The binder covered a helical, largely hydrophobic surface of a glutathione transferase from leotiomyceta, with a few polar and charged side chains toward one end. It was a 75-residue minibinder that lay against this surface with two helices. Structures were predicted, and changes in binding came from a computer model's assessment of those interfaces, not from measurement.

Target sequence: MASVAVGLDRTRLLKPLIVLAGWTFVQEAWMYATRLPAISKYNISGDQETISEDMKTKIPIEVRRIADNYNHLHEQPTVFYPVMIALTLLGDNHEYTYLAAWGYTGIRIVHSLFQSLVNKVMVRFYIFATSSVVLAGLTGRAATLLF

Starting binder: EIFIKIEKKIQYFQVYITAYLLLKLAEKDIKNAKFILFIADYNFKKFLKSKGFSFLKKKIIKKFKKVKKKIKELQ

Backbone model:
């Protein structure tokens, strides 16, 4: 068995997965860097019953976008992660799969930046739709390898 | 607002497909089946939190239970 070649092929699909997970931590840091000063500036209540409502109503939209994007990074990408793991376990080494996986990660980072900075709903939806097509292709590839 | 609803529906359907795919993989890859089921459990539980999809929820619950029993018996 060519373990080096097999090992490289087996793990290379995890690289886009790890990069997107790493971006999620960057987005978390960005969220706190903007959110914590806003809590102080806008006198957010420490009352546990009102803090959630205060966060929604008293914090500017520019800060809330960043938190909203952090939450979105835990939505569709949680489908991407298991699909990539499945493809790795199935032994996929097709170059187009590798490129599509990087494409998905890139599109999601662009989506993340767009939502955090601009957040025009129609443009965001089209970026989501594009990423969904790429993800559907990756999922379909995994399905064909299963049968 | 309507685009957000469409986006949510698409996302939950993707979660369902992924959970089902992982359950099929667990039946095939017995060596890693416990790990695959652990991952599938996340998508399974996330799908159950969705609104609607009652038919698909019933189907995936039945499939998940069947696969877990099968894997336990094989190991």
């Amino acid at each position: 068995m060519a373990s080096v070649a097999v090992g490289l092929d087996r793990t290379r699909l995890l690289k886009p997965l790890i990069v997107l997970a790493g971006w999620t931590f960057v987005q978390e840091a960005w969220m706190y860097a903007t959110r914590l000063p806003a809590i102080s500036k806008y006198n957010i209540s420490g009352d546990q019953e009102t803090i959630s409502e205060d966060m929604k109503t008293k914090i500017p939209i520019e800060v809330r976008r960043i938190a909203d994007n952090y939450n979105h990074l835990h939505e569709q990408p949680t489908v991407f992660y298991p699909v990539m793991i499945a493809l790795t376990l199935l032994g996929d080494n097709h170059e187009y799969t590798y490129l599509a996986a990087w494409g998905y990660t890139g599109i999601r980072i662009v989506h993340s930046l767009f939502q955090s900075l601009v957040n025009k709903v129609m443009v965001r939806f089209y970026i989501f739709a594009t990423s969904s097509v790429v993800l559907a292709g990756l999922t379909g590839r995994a399905a064909t390898l299963l049968f | 607002e309507i685009f957000i609803k469409i986006e949510k529906k698409i996302q939950y359907f993707q979660v369902y497909i992924t959970a089902y795919l992982l359950l099929k993989l667990a039946e095939k890859d017995i060596k890693n089946a416990k790990f695959i089921l652990f991952i599938a459990d996340y998508n399974f539980k996330k799908f159950l939190k969705s609104k609607g999809f009652s038919f698909l929820k019933k189907k995936i619950i039945k499939k998940f239970k069947k696969v877990k029993k099968k894997i336990k018996e094989l190991q």

Each round mutated the baseline, the best design up to that point. Residues numbered below 50 here belong to the binder, and those from 74 upward to the target.

Round 1 changed Glu7 to Leu and Ile10 to Val, both in the first helix, where they had packed on the target's Phe128. Predicted affinity decreased sharply. The binder could not be placed with confidence, so there were no reliable contacts to explain why.

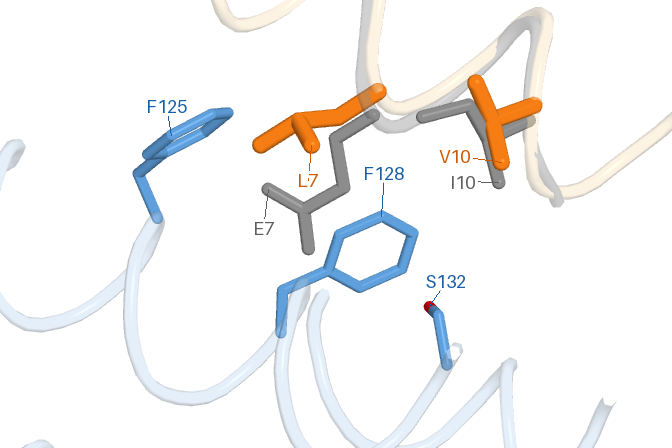
Glu7 to Leu and Ile10 to Val near Phe125, Phe128 and Ser132, with old side chains gray, new ones orange and target residues blue. Only one of the repeated predictions is pictured each time, with dashes for its possible hydrogen bonds; some don't hold up in repeat predictions, and the text doesn't count them.

Round 2 paired Glu7 to Ile with Leu22 to Met, replacing residues that lay on the target's Phe128 and Pro82, respectively. The design came out behind in the prediction. Ile7 touched Phe125 and Phe128 and Met22 stayed on Pro82, but Ile6 left Phe125 and Gln14 lost its hydrogen bond to Gln76. Those losses may have outweighed the added hydrophobic contact.

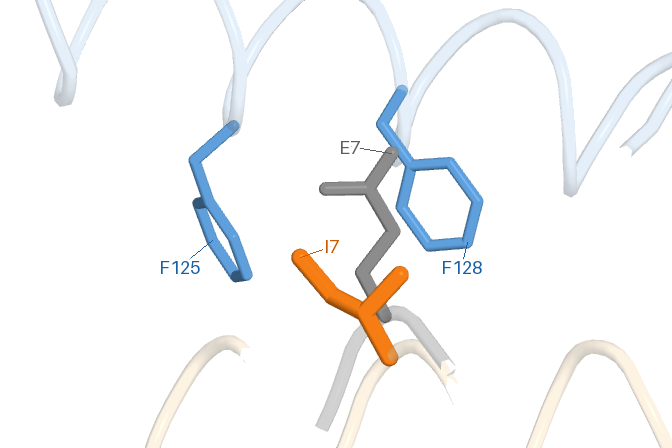
Glu7 to Ile beside the target's Phe125 and Phe128.

In round 3, the mutation was Gln14 to Asp. The glutamine, midway along the first helix, hydrogen-bonded to the target's Gln76 and packed on Val79. The calculation disfavored the change. Asp14 kept only the Val79 contact, probably because it was too short to make the bond and could not donate a hydrogen as an amide does.

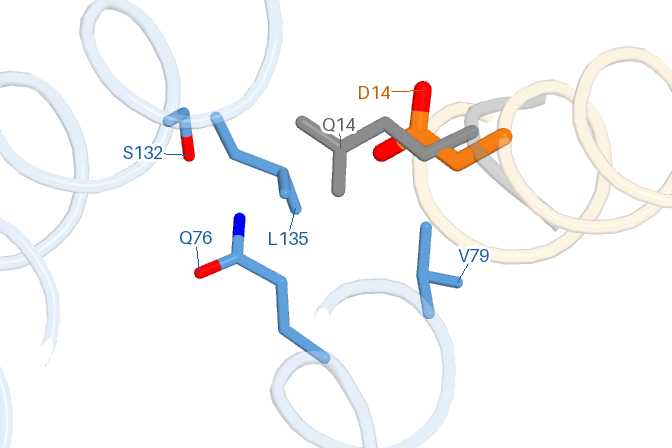
Gln14 to Asp among the target's Gln76, Val79, Ser132 and Leu135.

Round 4 tried Ile10 to Gln alone, at a position resting on the target's Phe128. This was a poorer predicted binder. Gln10 only grazed Phe128 and Ser132, while the Ile6 contact with Phe125 and the Gln14 bond to Gln76 disappeared. A polar amide likely covered the aromatic ring less well than isoleucine.

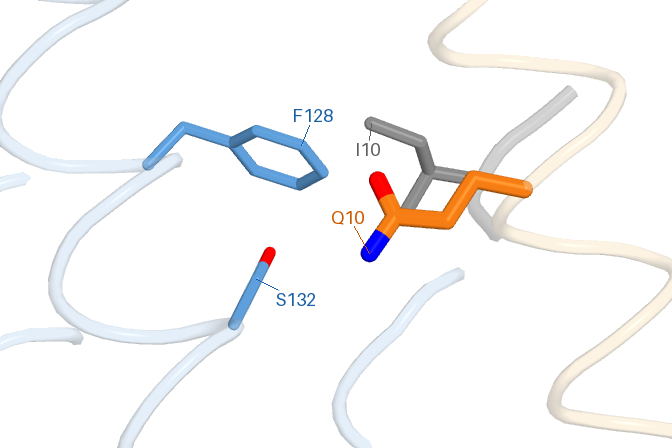
Ile10 to Gln next to the target's Phe128 and Ser132.

Round 5 combined Phe3 to Tyr with Ile39 to Leu. Phe3 had packed on the target's Met122 and Phe125, and Ile39, in the second helix, on Pro82 and Ile85. Predicted affinity increased, and both mutations entered the baseline. Tyr3 added Val121 to its contacts, while Leu39 kept only Ile85. Glu7 also reached Phe125, and Thr18 reached Val79. Broader packing along the first helix may have helped, though neither mutation was tested alone.

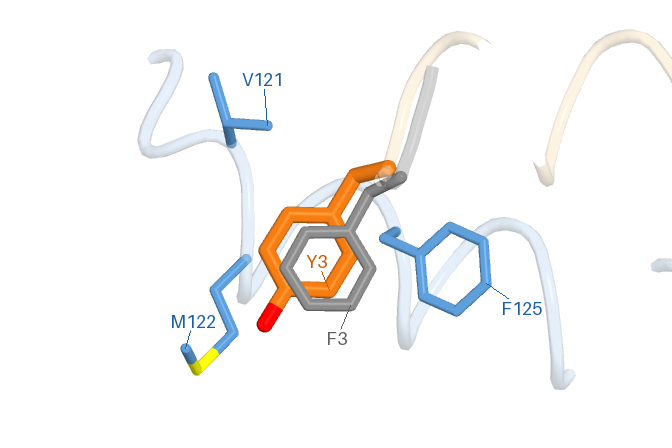
Phe3 to Tyr with the target's Val121, Met122 and Phe125.

Round 6 made Glu7 to Asn and Ile10 to Lys. Glu7 now lay across the target's Phe125 and Phe128, and Ile10 on Phe128. The pair was expected to hurt badly. No dependable binding arrangement emerged, perhaps because a short amide and a charged side chain made poor partners for the rings.

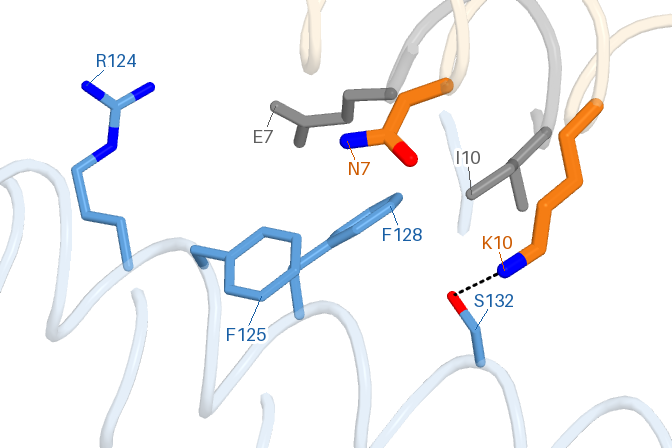
Glu7 to Asn and Ile10 to Lys near the target's Arg124, Phe125, Phe128 and Ser132.

Round 7 changed Ile4 to Glu, where the isoleucine only brushed the target's Arg124. Predicted affinity was about the same, and the baseline stayed. Glu4 formed no lasting contact despite the nearby positive charge, suggesting that this position lay at the margin of the interface.

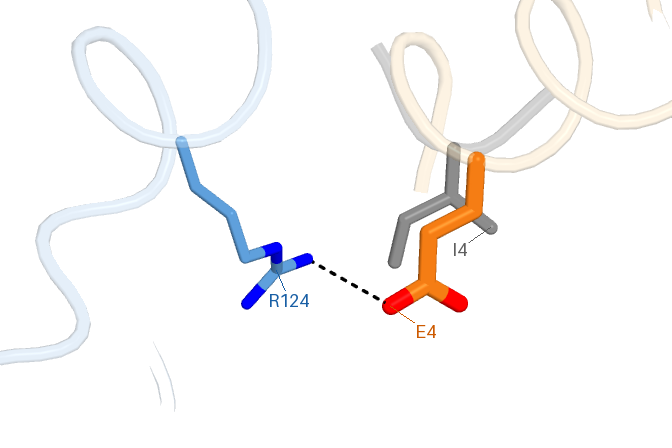
Ile4 to Glu near the target's Arg124.

Round 8 brought Gln14 to Trp and Tyr42 to His. Gln14 had engaged the target's Gln76 and Val79, while Tyr42 skimmed His74 and Thr78. The design came out far behind in the prediction. Trp14 packed on Val79, Ser132, Leu135 and Ala136 and hydrogen-bonded to Thr139, but gave up Gln76, and His42 made no stable contact. Tyr3 came off Met122 and Phe125, and Ile6 off Phe125, so the bulky ring may have displaced the start of the helix.

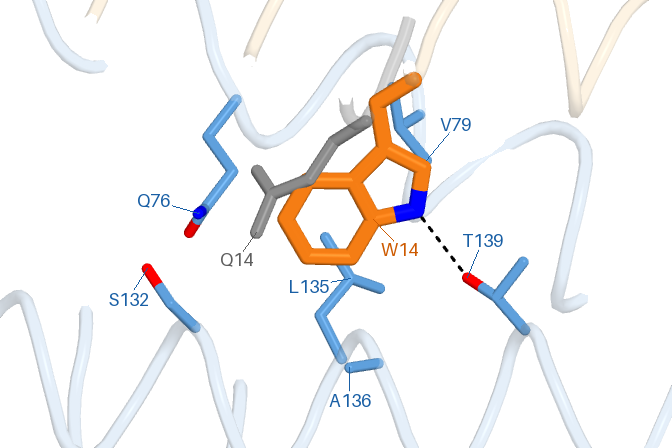
Gln14 to Trp among the target's Gln76, Val79, Ser132, Leu135, Ala136 and Thr139.

Round 9 joined Glu7 to Leu with Lys8 to Asn. Glu7 packed on the target's Phe125 and Phe128, and Lys8 formed a salt bridge with Glu75. The result was a much poorer predicted binder. Leu7 kept both rings, but the short, neutral Asn8 lost hold of the target. The missing salt bridge plausibly contributed, as did the loss of contacts at Tyr3, Ile6 and Gln14.

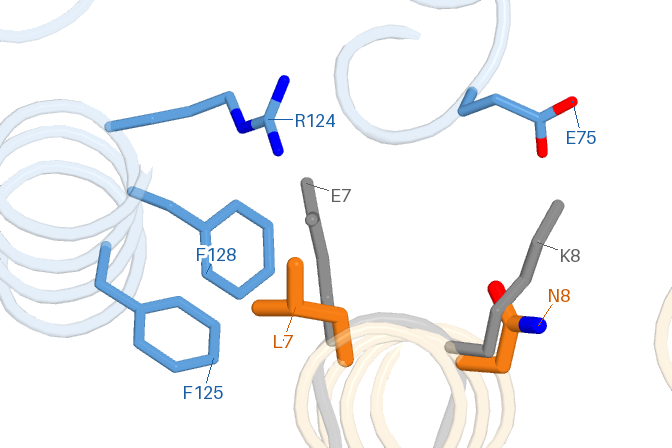
Glu7 to Leu and Lys8 to Asn with the target's Glu75, Arg124, Phe125 and Phe128.

In round 10, Thr18 to Val altered a residue sitting on the target's Val79 and Pro82. The calculation had no real preference, and Thr18 stayed. Val18 kept both contacts and added Val83, so the site seemed to accept either small, branched side chain.

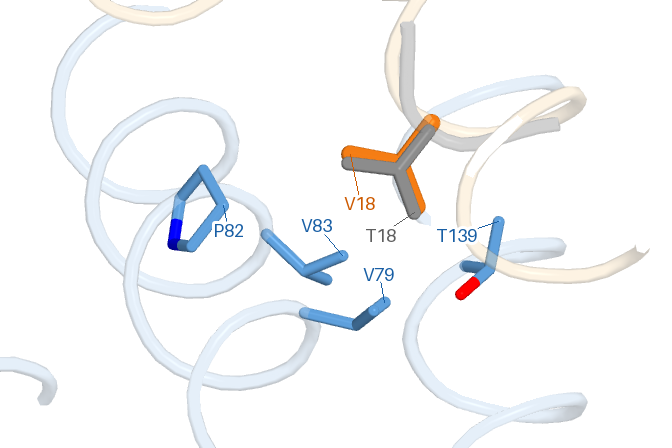
Thr18 to Val near the target's Val79, Pro82, Val83 and Thr139.

Round 11 tested Lys8 to Arg and Lys46 to Leu. Lys8 had paired with the target's Glu75, and Lys46, on the second helix, had hydrogen-bonded to the Glu75 backbone and to Thr78. Predicted affinity decreased steeply. Arg8 made no steady contact despite keeping the charge, and Leu46, whose side chain cannot hydrogen-bond, hardly reached Thr78. Either loss could have been responsible.

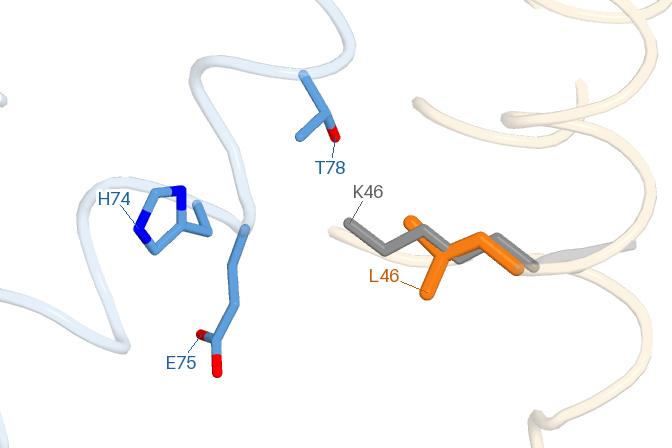
Lys46 to Leu beside the target's His74, Glu75 and Thr78.

Round 12 made the single mutation Gln14 to Leu, at the residue bonded to the target's Gln76 and packed on Val79. It was strongly disfavored by the calculation. Leu14 touched both residues but could not hydrogen-bond, and a new salt bridge from Glu7 to Arg124 did not compensate. Together with Asp and Trp, this suggested that the bond to Gln76 mattered more than added hydrophobic surface.

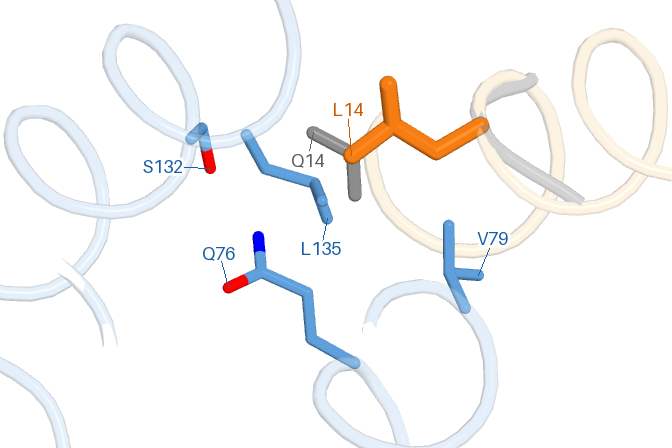
Gln14 to Leu among the target's Gln76, Val79, Ser132 and Leu135.

Round 13 changed Ile6 to Leu and Gln11 to Phe, whose original side chains lay on the target's Phe125 and Phe128, respectively. The design came out ahead in the prediction and became the baseline. Leu6 stayed on Phe125, while Phe11 packed on Glu75, Gln76 and Val79. Glu7 gained a salt bridge to Arg124 and Ile10 reached Phe125, although Lys46 lost its bond to the Glu75 backbone. The new ring may have filled space beside Val79, but its effect was not separated from that of Leu6.

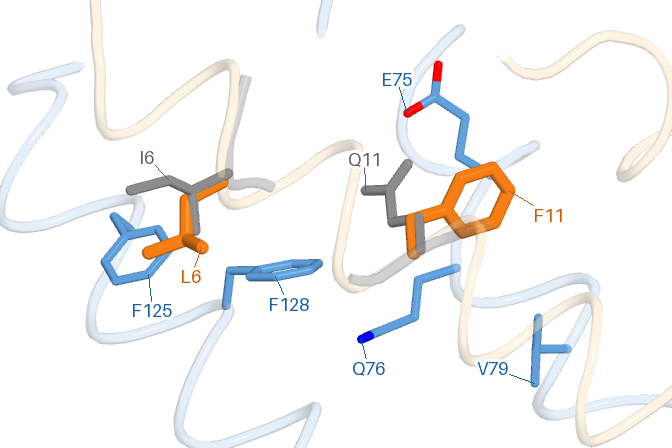
Gln11 to Phe and Ile6 to Leu with the target's Glu75, Gln76, Val79, Phe125 and Phe128.

Round 14 tried Glu1 to Ser in the loop at the binder's N-terminus, which made only glancing contact with the target's Val121. This was a better predicted binder, and Ser1 was carried forward. The serine was just as loosely engaged, so local contacts did not explain the gain. Farther away, Gln14 added a hydrogen bond to Ser132 and Leu25 packed on Leu89.

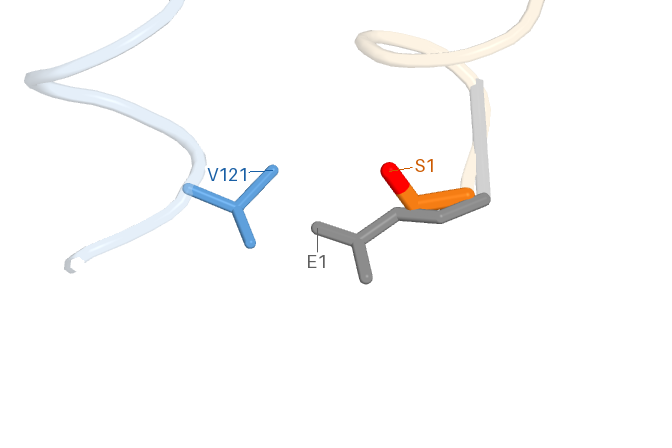
Glu1 to Ser near the target's Val121.

Round 15 combined Tyr3 to Lys with Phe11 to Ser. Tyr3 had covered the target's Val121, Met122 and Phe125, and Phe11 had covered Glu75, Gln76 and Val79. The mutations were expected to hurt considerably. Lys3 lost Val121, Ser11 only brushed Gln76 and Phe128, and the Glu7 salt bridge broke. Removing both rings probably left too little packing.

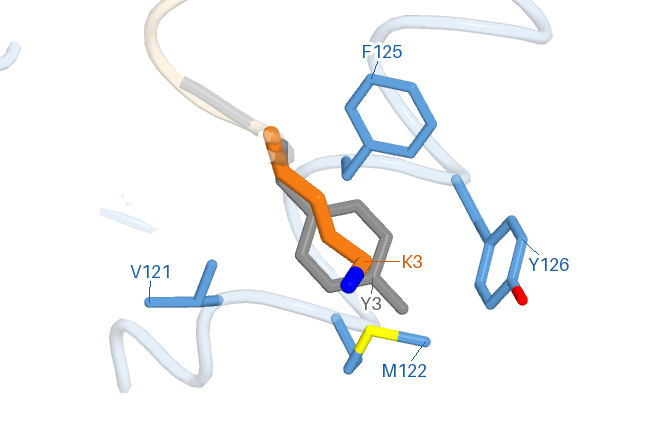
Tyr3 to Lys with the target's Val121, Met122, Phe125 and Tyr126.

Round 16 made Ser1 to Tyr and Leu21 to Val. Ser1 grazed the target's Val121, while Leu21 packed on Ala142, Ala143 and Leu146. Predicted affinity decreased by a wide margin. Tyr1 found no steady partner, and Val21 only skimmed its neighbors. Valine may have been too short to reach the small alanines.

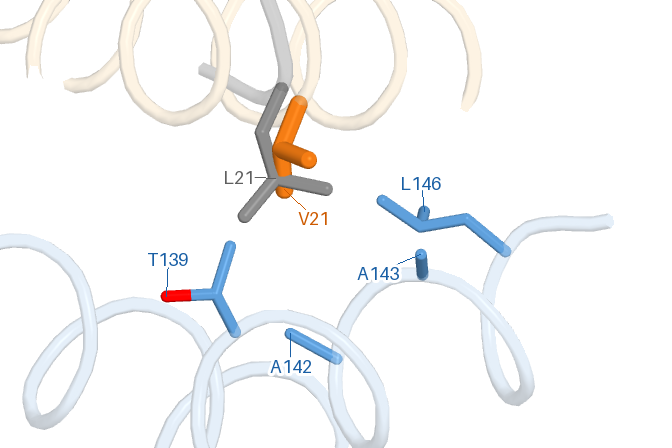
Leu21 to Val near the target's Thr139, Ala142, Ala143 and Leu146.

Round 17 paired Phe11 to Ser with Leu21 to Tyr, replacing the ring on the target's Glu75, Gln76 and Val79 and the leucine on Ala142, Ala143 and Leu146. The calculation heavily disfavored the pair. Ser11 kept only Gln76. Tyr21 retained the leucine's contacts, added Ala86 and hydrogen-bonded to the Ala142 backbone. Losing Phe11 was a plausible cause, as in round 15, though crowding by Tyr21 could not be excluded.

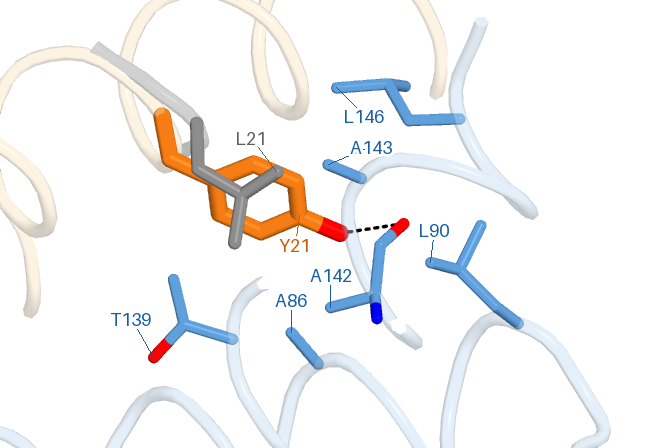
Leu21 to Tyr among the target's Ala86, Leu90, Thr139, Ala142, Ala143 and Leu146.

Round 18 changed Glu7 to Gln and Ile10 to Val. Both old residues packed on the target's Phe125 and Phe128, and Glu7 also paired with Arg124. The design came out behind in the prediction. Both replacements kept only Phe128, and the Lys8 salt bridge to Glu75 vanished as well. Neutralizing one side chain and shortening the other likely loosened this stretch of helix.

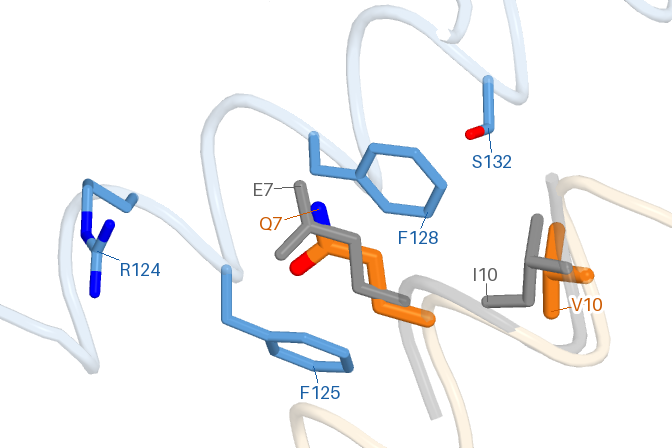
Glu7 to Gln and Ile10 to Val with the target's Arg124, Phe125, Phe128 and Ser132.

The best design was the baseline from round 14, carrying Glu1 to Ser, Phe3 to Tyr, Ile6 to Leu, Gln11 to Phe and Ile39 to Leu. It was a far better predicted binder than the start, with a confidently modelled interface.

Final binder: SIYIKLEKKIFYFQVYITAYLLLKLAEKDIKNAKFILFLADYNFKKFLKSKGFSFLKKKIIKKFKKVKKKIKELQ

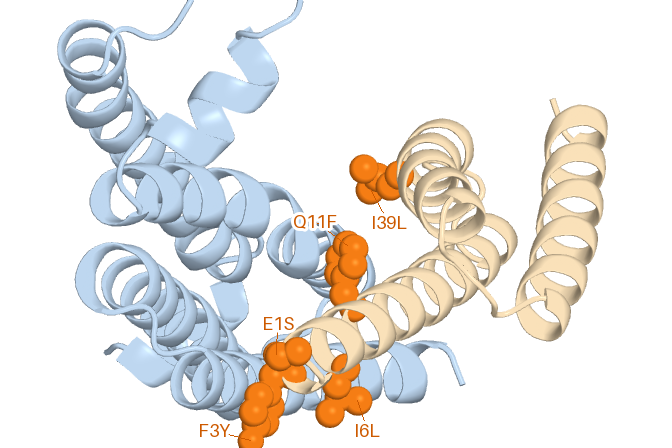
The final complex, with the target pale blue, the binder pale orange and side chains that differ from the start as orange spheres.

Against this target, the predictions favored a first helix with an aromatic residue at binder position 3 and aliphatic ones at 6 and 10, covering the target's Val121, Met122, Phe125 and Phe128. They also favored Phe11 beside Val79, a small branched residue at 18, and Leu21 on Ala142, Ala143 and Leu146. Leu22, Leu25, Phe35, Ile36 and Leu39 completed the hydrophobic cover around Pro82, Ile85 and Leu89.

The favored polar contacts were Gln14 to the target's Gln76 and Ser132, Glu7 to Arg124, Lys8 to Glu75, and Lys46 to Thr78 and the His74 backbone. Single mutations gave the clearest guidance: keep glutamine at 14, avoid it at 10, and prefer serine to glutamate at 1. Designs that replaced Glu7, either of those lysines, Phe11 or Leu21 were all disfavored, though always with a second mutation present. Added contacts did not reliably raise predicted affinity, especially when existing hydrogen bonds or packing were lost.